# Nanobody mutations against a TonB-dependent receptor plug domain

The target is a bacterial TonB-dependent receptor plug domain-containing protein: MRIATPLLALLITACATAGGTGSSRDPSVLTQEEIVEANQLNVLDLIRSDRPHWLRIRGSTSLTQEPEIRVYLDGVHAGGVEMLADIATINVEEIHYYDARQAQYRFGVGHVQGAIEVITKRD

The starting nanobody, numbered sequentially along its chain: QVQLVESGGGLVQPGRSLRLSCAASGYDLSTNAVAWYRQAPGKQRELVASIWRPGQTTYADSVKGRFTISRDNGKNTVYLQMNSLKPEDTAVYYCNVLGSPYWGQGTQVTVSS

Here is the predicted structure of the unmutated complex.
Amino acid sequence: MRIATPLLALLITACATAGGTGSSRDPSVLTQEEIVEANQLNVLDLIRSDRPHWLRIRGSTSLTQEPEIRVYLDGVHAGGVEMLADIATINVEEIHYYDARQAQYRFGVGHVQGAIEVITKRD
Amino acid sequence: QVQLVESGGGLVQPGRSLRLSCAASGYDLSTNAVAWYRQAPGKQRELVASIWRPGQTTYADSVKGRFTISRDNGKNTVYLQMNSLKPEDTAVYYCNVLGSPYWGQGTQVTVSS
């Protein structure tokens, strides 16, 4: 059945060539496309769904009572991870995770658990 | 539908105070963080202050010690008390439910000597 094969393959190929596949998907960034696709109402639930490892506390909490991961909104320190539940997702442009070293470079000292930065859409 | 209405802006001399209000209808402001942003002519919009559950507040460095954000959940209203106003505080001030498309139309604050 020589003619029918091209027609079926064309339909299948269209799905398969939705290319790019996020070929360079940055594990430290949730892009706006990913935020929309996840369809979560707030940033905390979004991160729990798509990047749960960003929320993992590293090291011991025995002596230091280390603060939670530091959260930044549009460049302003907002608090710990619980603050993310208060941020709706629909106008978020991107969300960025920084490990402790990266966060120290970007935000300064005091980021032993890293940081999460939420950037809202401009305009 | 959801509406946010800012009020309380005006023309004032440096060193004076204003209190802005953001009243909501169709949305419960206690369910999310709420922020004040401002935009001066020719500049990008900047975050000024935010209030979170259960009342934690944050401020941009440029306004710390002068501005105070607060929320009255019984009135579904968020306030920005602006003291010791400076010419560089001149801007349109907007309230926003953080991360949402819900913005007010803005209220003009002009500080001039």

Every structure and binding verdict here comes from computation rather than experiment.

## The CDR2 and CDR3 loops

What does G99->P, in CDR3, do to the starting design?

It is predicted to impair binding severely. In the baseline, G99 makes backbone hydrogen bonds with target loop residues I90 and N91, whereas the variant has no reliable pose. Proline lacks an amide hydrogen and restricts the backbone, so it probably cannot reproduce that pairing.

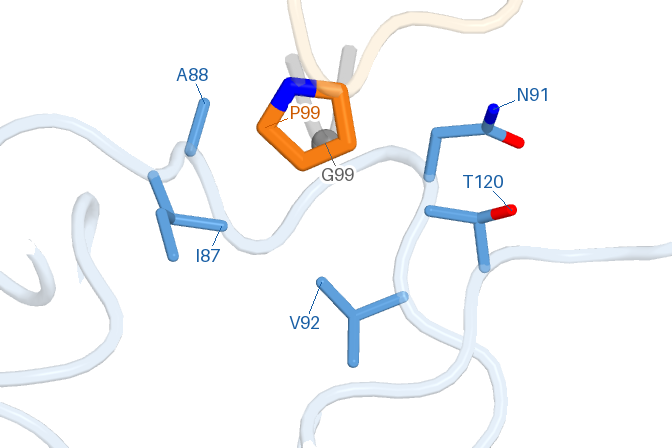
G99->P near target I87, A88 and N91, with the old side chain gray, the new one orange and target residues blue. These views use one predicted model apiece and draw its polar contacts as dashes; the description keeps to bonds found in a majority of the models.

How does R53->Y, in CDR2, fare?

This variant is far less likely to bind, by the model. R53 lies against D86 on a target helix, forming a salt bridge through its side chain and a hydrogen bond through its backbone. Neutral tyrosine cannot supply the salt bridge, which may be why no dependable complex emerges.

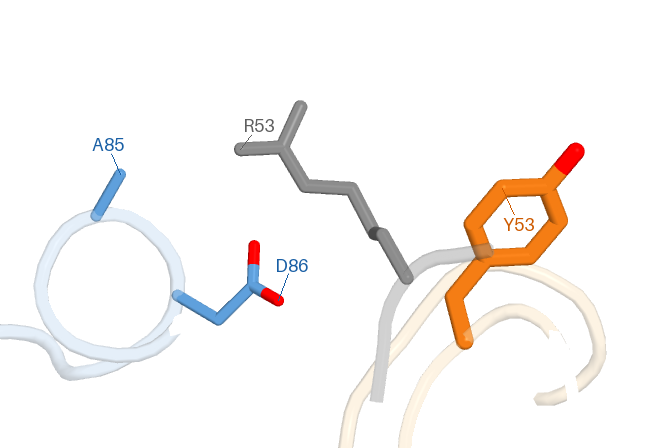
R53->Y beside target A85 and D86.

What follows from Q56->L, also in CDR2?

The mutation is predicted to be very damaging. Q56 rests on target M83, and leucine might seem a natural partner for methionine, yet the model cannot place the variant with confidence. The original contact does not explain why.

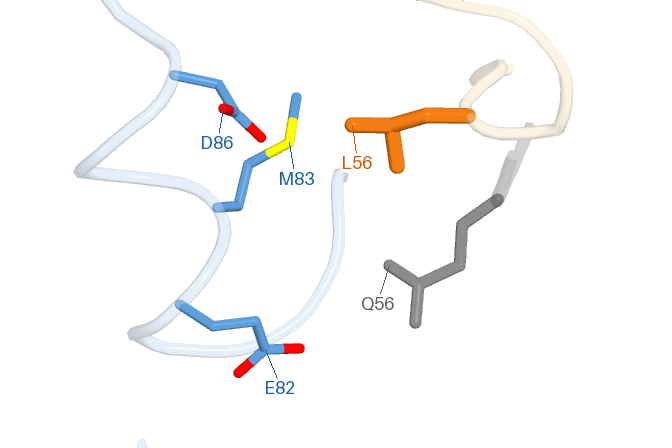
Q56->L with target E82, M83 and D86.

What happens when W52->Y/T58->Y/S100->A changes both loops together?

The combination is expected to hurt binding badly. In the baseline, W52 covers target L73, A78, M83, D86 and I87, T58 touches target A78, and the S100 backbone hydrogen-bonds to target N91. No convincing pose remains. Two new tyrosines may fit poorly around A78, but no single mutation can be blamed.

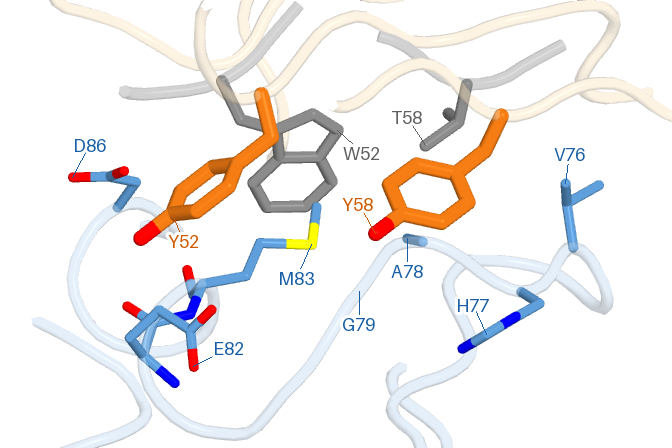
W52->Y/T58->Y near target H77, A78, M83 and D86.

How does the model respond to L98->G in CDR3?

It predicts sharply diminished binding. L98 sets its side chain against L73 on a target strand and pairs its backbone with target A88. Glycine removes the hydrophobic contact and loosens the loop, either of which could account for the lack of a settled pose.

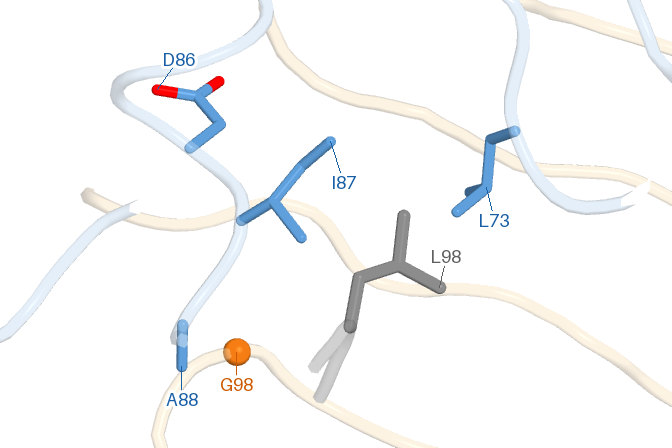
L98->G near target L73, I87 and A88, with the variant overlaid on the earlier design's pose.

## The face around target D86 and I87

What is the effect of W52->F in CDR2?

It is predicted to boost binding greatly. Phenylalanine keeps tryptophan's contacts with target A78, M83, D86 and I87, giving up L73. Elsewhere, framework Q44 now touches and hydrogen-bonds to target R122, while the backbone bonds from binder R45 to R122 and from binder S100 to target N91 disappear. A smaller, wholly nonpolar ring may let the nanobody seat more comfortably. This variant becomes the baseline.

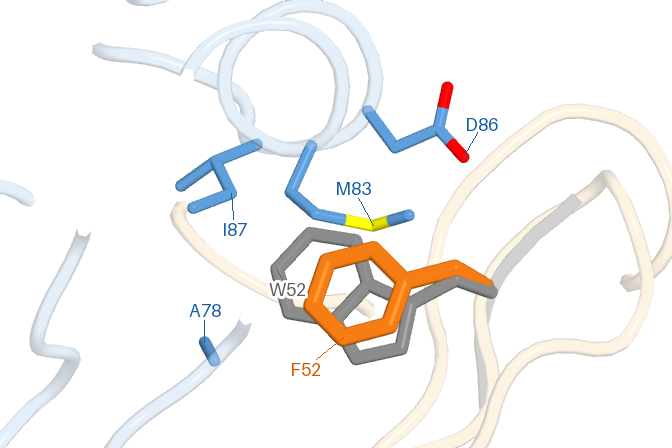
W52->F among target A78, M83, D86 and I87, with the old binder overlaid on the new pose.

With F52 in place, what does R53->Y do?

It is again predicted to impair binding heavily. Y53 retains the backbone hydrogen bond to target D86 but loses the salt bridge and packing. The bonds from binder N32 and A33 to D86 also vanish, as does the bond from binder Q44 to target R122. Arginine therefore seems to support a wider network around D86.

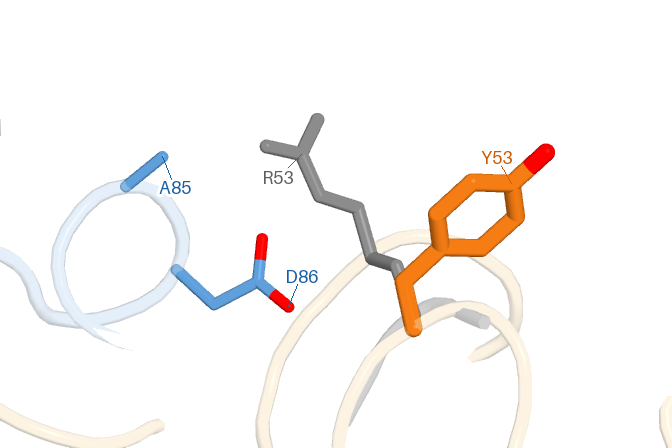
R53->Y next to target A85 and D86.

How does L98->F compare with the baseline?

The model makes it much less likely to bind. F98 keeps the contact with target L73 and the backbone pairing with A88, and also reaches I87 and T120. Binder F52 gains contact with L73, while Q44 stops packing against target R122. The added contacts do not explain the outcome, though the ring may be too bulky for a site that suits leucine.

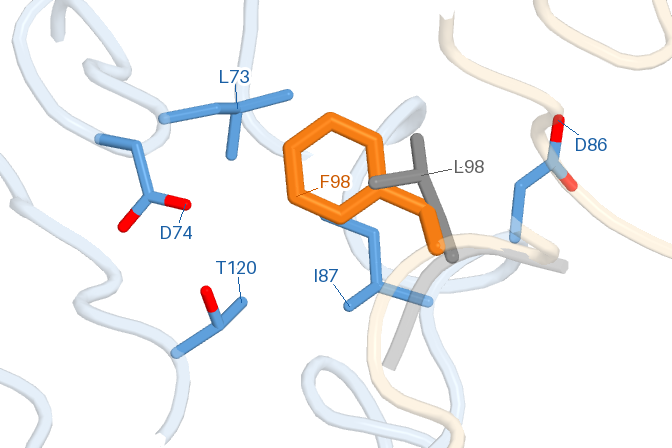
L98->F with target L73, I87 and T120.

What comes of G99->F?

A large drop in binding is predicted. F99 lies against target D86 and no longer makes glycine's backbone bonds to I90 and N91. Binder S100 regains its bond to N91, but N32 and A33 lose their hydrogen bonds to D86, and R53 no longer packs there. The ring appears to intrude on the D86 network while pulling CDR3 out of its pairing.

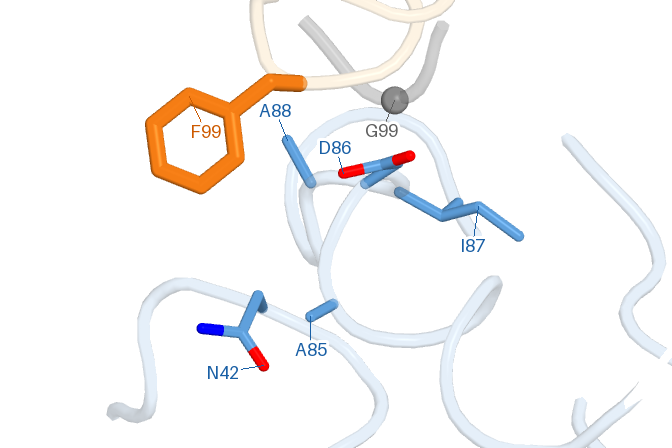
G99->F near target D86, I87 and A88, with the old binder overlaid on the new pose.

## Positions 50 to 53 and their neighbours

How does F52->I/R53->D/S100->A turn out?

It is predicted to be highly damaging, and it yields no trustworthy pose. Isoleucine replaces the flat ring lying on target M83 and I87, while aspartate puts a negative charge where arginine paired with target D86. S100 only grazes target A88 and N91 in the baseline. The CDR2 mutations are the likelier causes, though this variant cannot separate them.

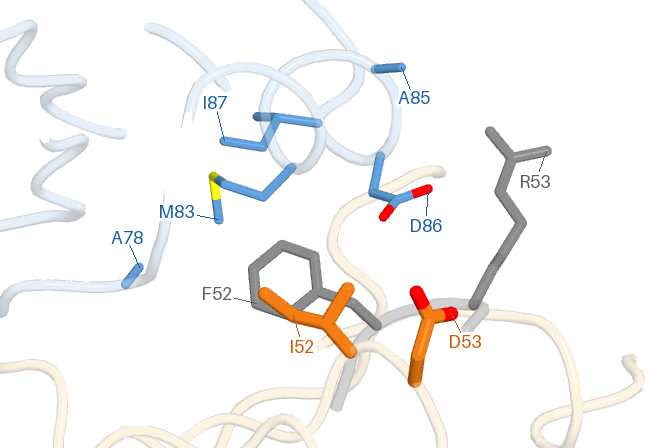
F52->I/R53->D near target M83, D86 and I87.

What does the model make of S50->R/R53->H/L98->D?

Binding is expected to suffer greatly, and the placement becomes uncertain. S50, in CDR2, has no lasting target contact, and arginine adds bulk and charge there. Histidine is shorter than R53 and mostly neutral, making it a doubtful partner for target D86, while D98 would bring a charge to hydrophobic target L73. Any of these could contribute.

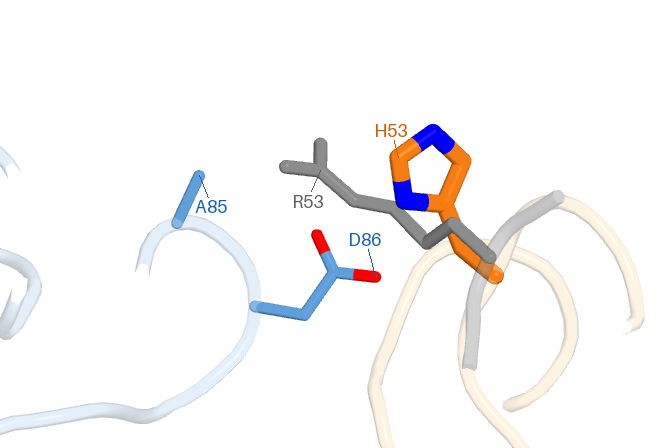
R53->H beside target A85 and D86, with the variant overlaid on the earlier design's pose.

What about S50->P on its own?

It is predicted to be tolerated, with essentially no change in binding. Neither serine nor proline holds a steady contact with the target. Binder T58 gains packing against target H77 and a hydrogen bond to its backbone, without an evident net benefit. The baseline keeps S50.

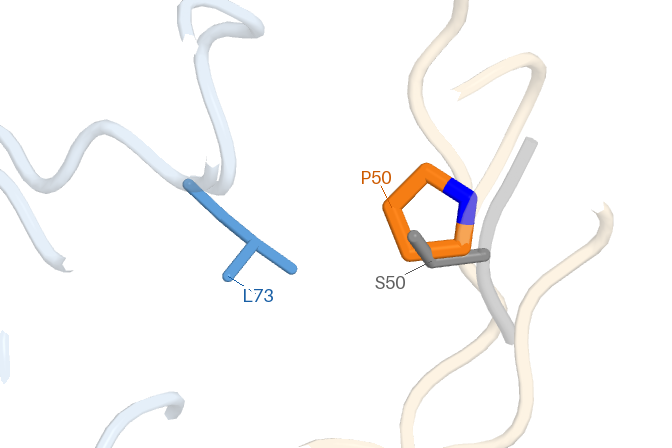
S50->P near target L73.

Where does S50->E/R53->H/L98->Y leave the design?

It is far less likely to bind, by the model, which finds no firm docking arrangement. Glutamate adds charge at a position without steady contacts, and histidine probably weakens the pairing with target D86. Tyrosine places a large ring by target L73, where phenylalanine has already fared poorly. Their separate effects remain unknown.

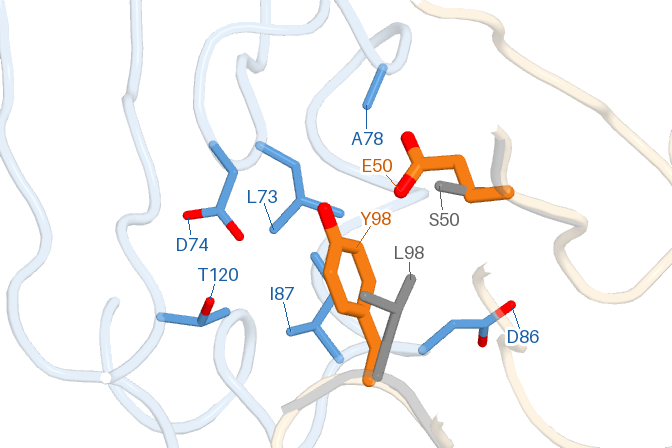
S50->E/L98->Y near target L73, D74 and I87, with the variant overlaid on the earlier design's pose.

What happens with the charge reversal R53->E?

It is predicted to impair binding, though less severely than tyrosine. E53 keeps the backbone hydrogen bond to target D86 and loses the salt bridge and packing. Unlike tyrosine, it leaves the bonds from binder N32 and A33 intact. That may explain the milder penalty despite the like charges, and it suggests that side-chain shape matters along with charge.

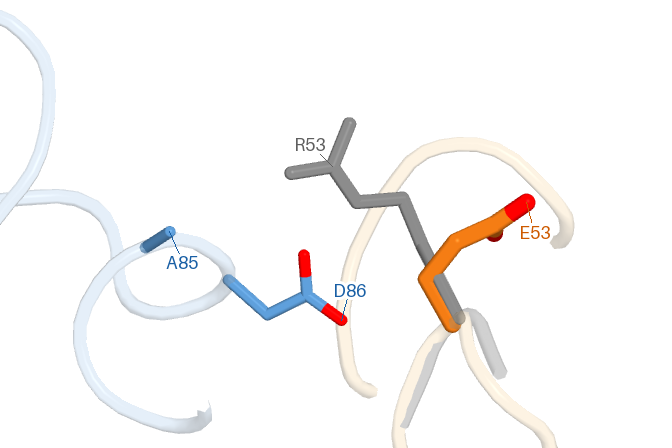
R53->E beside target A85 and D86.

How does N32->D/S50->K/L98->N, spanning all three CDRs, perform?

It is predicted to diminish binding drastically, leaving no credible pose. N32, in CDR1, hydrogen-bonds to the backbone of target D86, and aspartate would lose the amide donor while adding a negative charge near that acid. K50 introduces a long charged side chain, and N98 offers target L73 a polar partner. The damage cannot be assigned to any one of them.

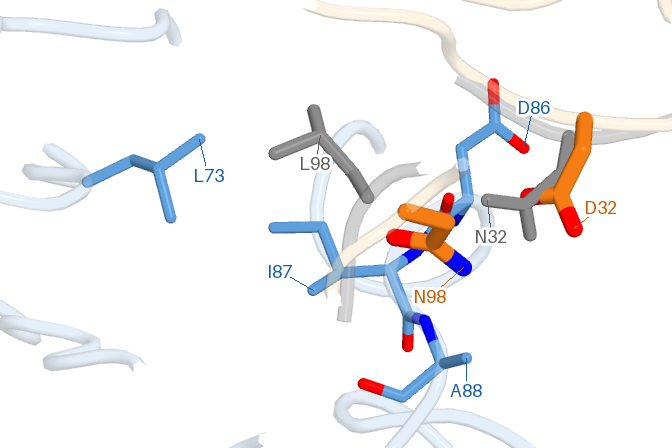
N32->D/L98->N near target L73, D86 and A88, with the variant overlaid on the earlier design's pose.

## The target's I90–N91 loop and nearby helix

What results from P54->S/Y59->F/P101->L?

The combination is predicted to improve binding. In CDR2, position 54 only brushes target D86 and position 59 only brushes target V76, both before and after. In CDR3, P101 touches target I90, whereas L101 extends across I90 and N91. Binder L98 also gains contact with target I87, while F52 loses A78.

Leucine's broader coverage of the target loop is a plausible source of the gain, but the mutations are not tested separately. All three are carried into the new baseline.

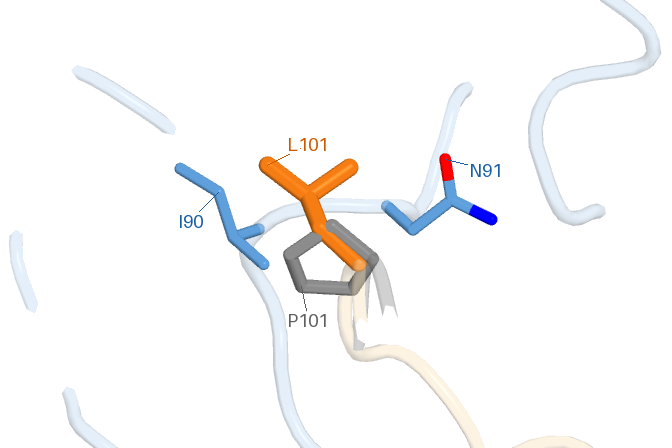
P101->L with target I90 and N91.

How does the adjacent CDR3 mutation S100->R fare?

It is expected to hurt binding. S100 makes only glancing contact with target A88, I90 and N91, and R100 adds a backbone hydrogen bond to N91. Binder Y37 gains packing on target D74, but L47 loses it, A33 loses its backbone bond to target D86, and L98 parts from target I87. The long side chain may shift the nanobody at a cost greater than the new bond repays.

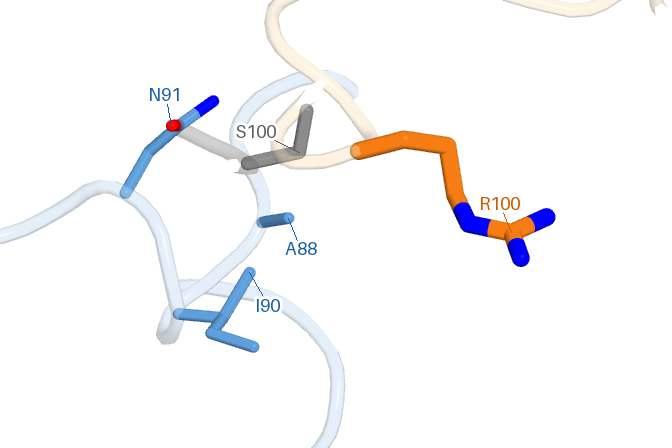
S100->R near target A88, I90 and N91.

What is the outcome of N32->L/T58->E/G99->L?

The model predicts a steep loss of binding. L32 gives up asparagine's bond to the target D86 backbone and holds no stable contact, while E58 touches target H77 as well as A78. L99 leans on D86 and abandons the backbone pairing with target I90 and N91.

Binder F52 regains A78 and S100 bonds to N91, but A33 loses its D86 bond and L98 its contact with target I87. The resemblance to G99->F points toward position 99, without isolating it.

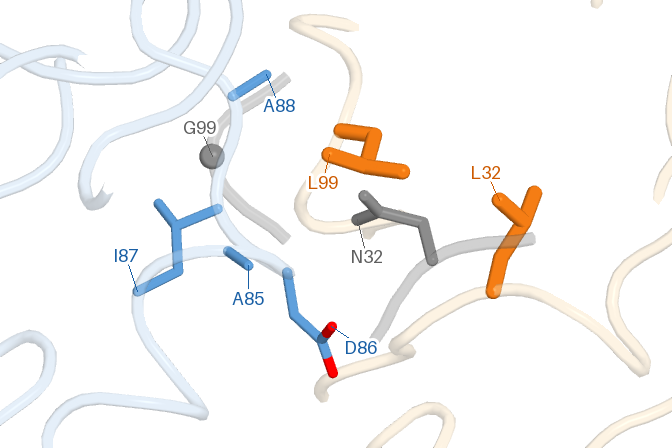
N32->L/G99->L near target D86, I87 and A88, with the old binder overlaid on the new pose.

What does F52->H do in CDR2?

It is predicted to be strongly damaging. Histidine still lies against target M83 and D86, and adds hydrogen bonds to D86 and the backbone of target E82. Binder N32 gains packing on D86, but Q56 leaves M83 and L47 leaves target D74. A polar ring probably suits this partly hydrophobic patch less well, and the new bonds may not repay the cost of shedding water.

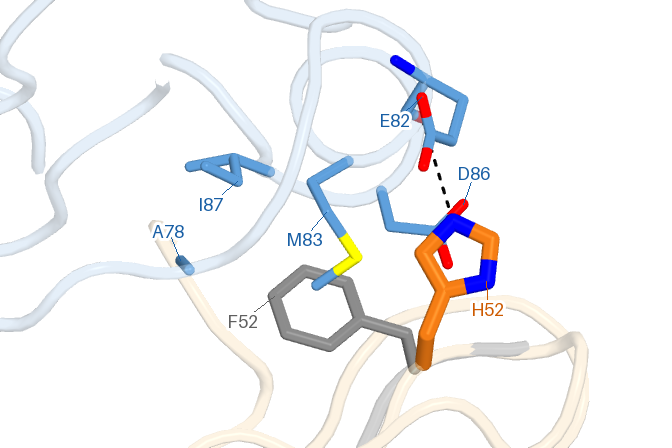
F52->H among target E82, M83, D86 and I87.

## The whole interface

The best design overall carries W52->F/P54->S/Y59->F/P101->L. It has a confidently modelled interface and is predicted to bind far better than the starting nanobody.

Its sequence is: QVQLVESGGGLVQPGRSLRLSCAASGYDLSTNAVAWYRQAPGKQRELVASIFRSGQTTFADSVKGRFTISRDNGKNTVYLQMNSLKPEDTAVYYCNVLGSLYWGQGTQVTVSS

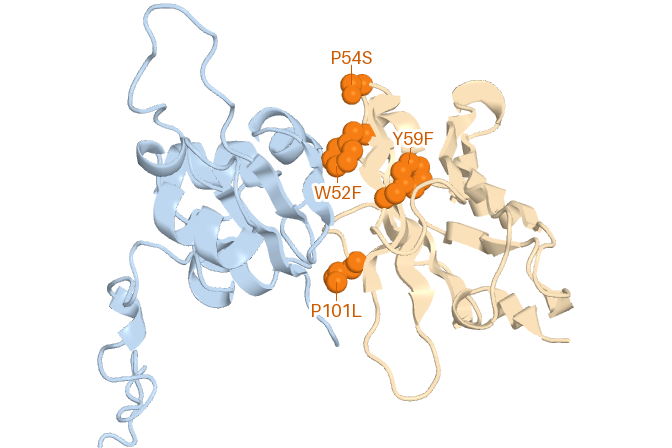
The final complex, with the target pale blue, the binder pale orange and side chains that differ from the start shown as orange spheres.

The predictions favor a binder built around target D86, with R53 supplying a salt bridge and N32 and A33 bonding to its backbone. Beside these, they prefer phenylalanine at binder position 52 over the larger tryptophan or the polar histidine, and glutamine over leucine at 56, both against target M83.

In CDR3, they favor leucine at 98 against target L73 and I87, with its backbone paired to A88, and glycine at 99 for pairing with I90 and N91. Serine is preferred to arginine at 100. Leucine at 101 appears to suit the same target loop, although its support comes only from a combined variant. Framework Y37, L47 and Q44 complete the modelled interface at target D74, the L73–V76 patch and R122.

The predictions argue against losing arginine at 53, shrinking or enlarging leucine at 98, and putting proline or a bulky residue at 99. Extra contacts are a poor guide on this target, especially when they come at the expense of the D86 network or the CDR3 backbone pairing.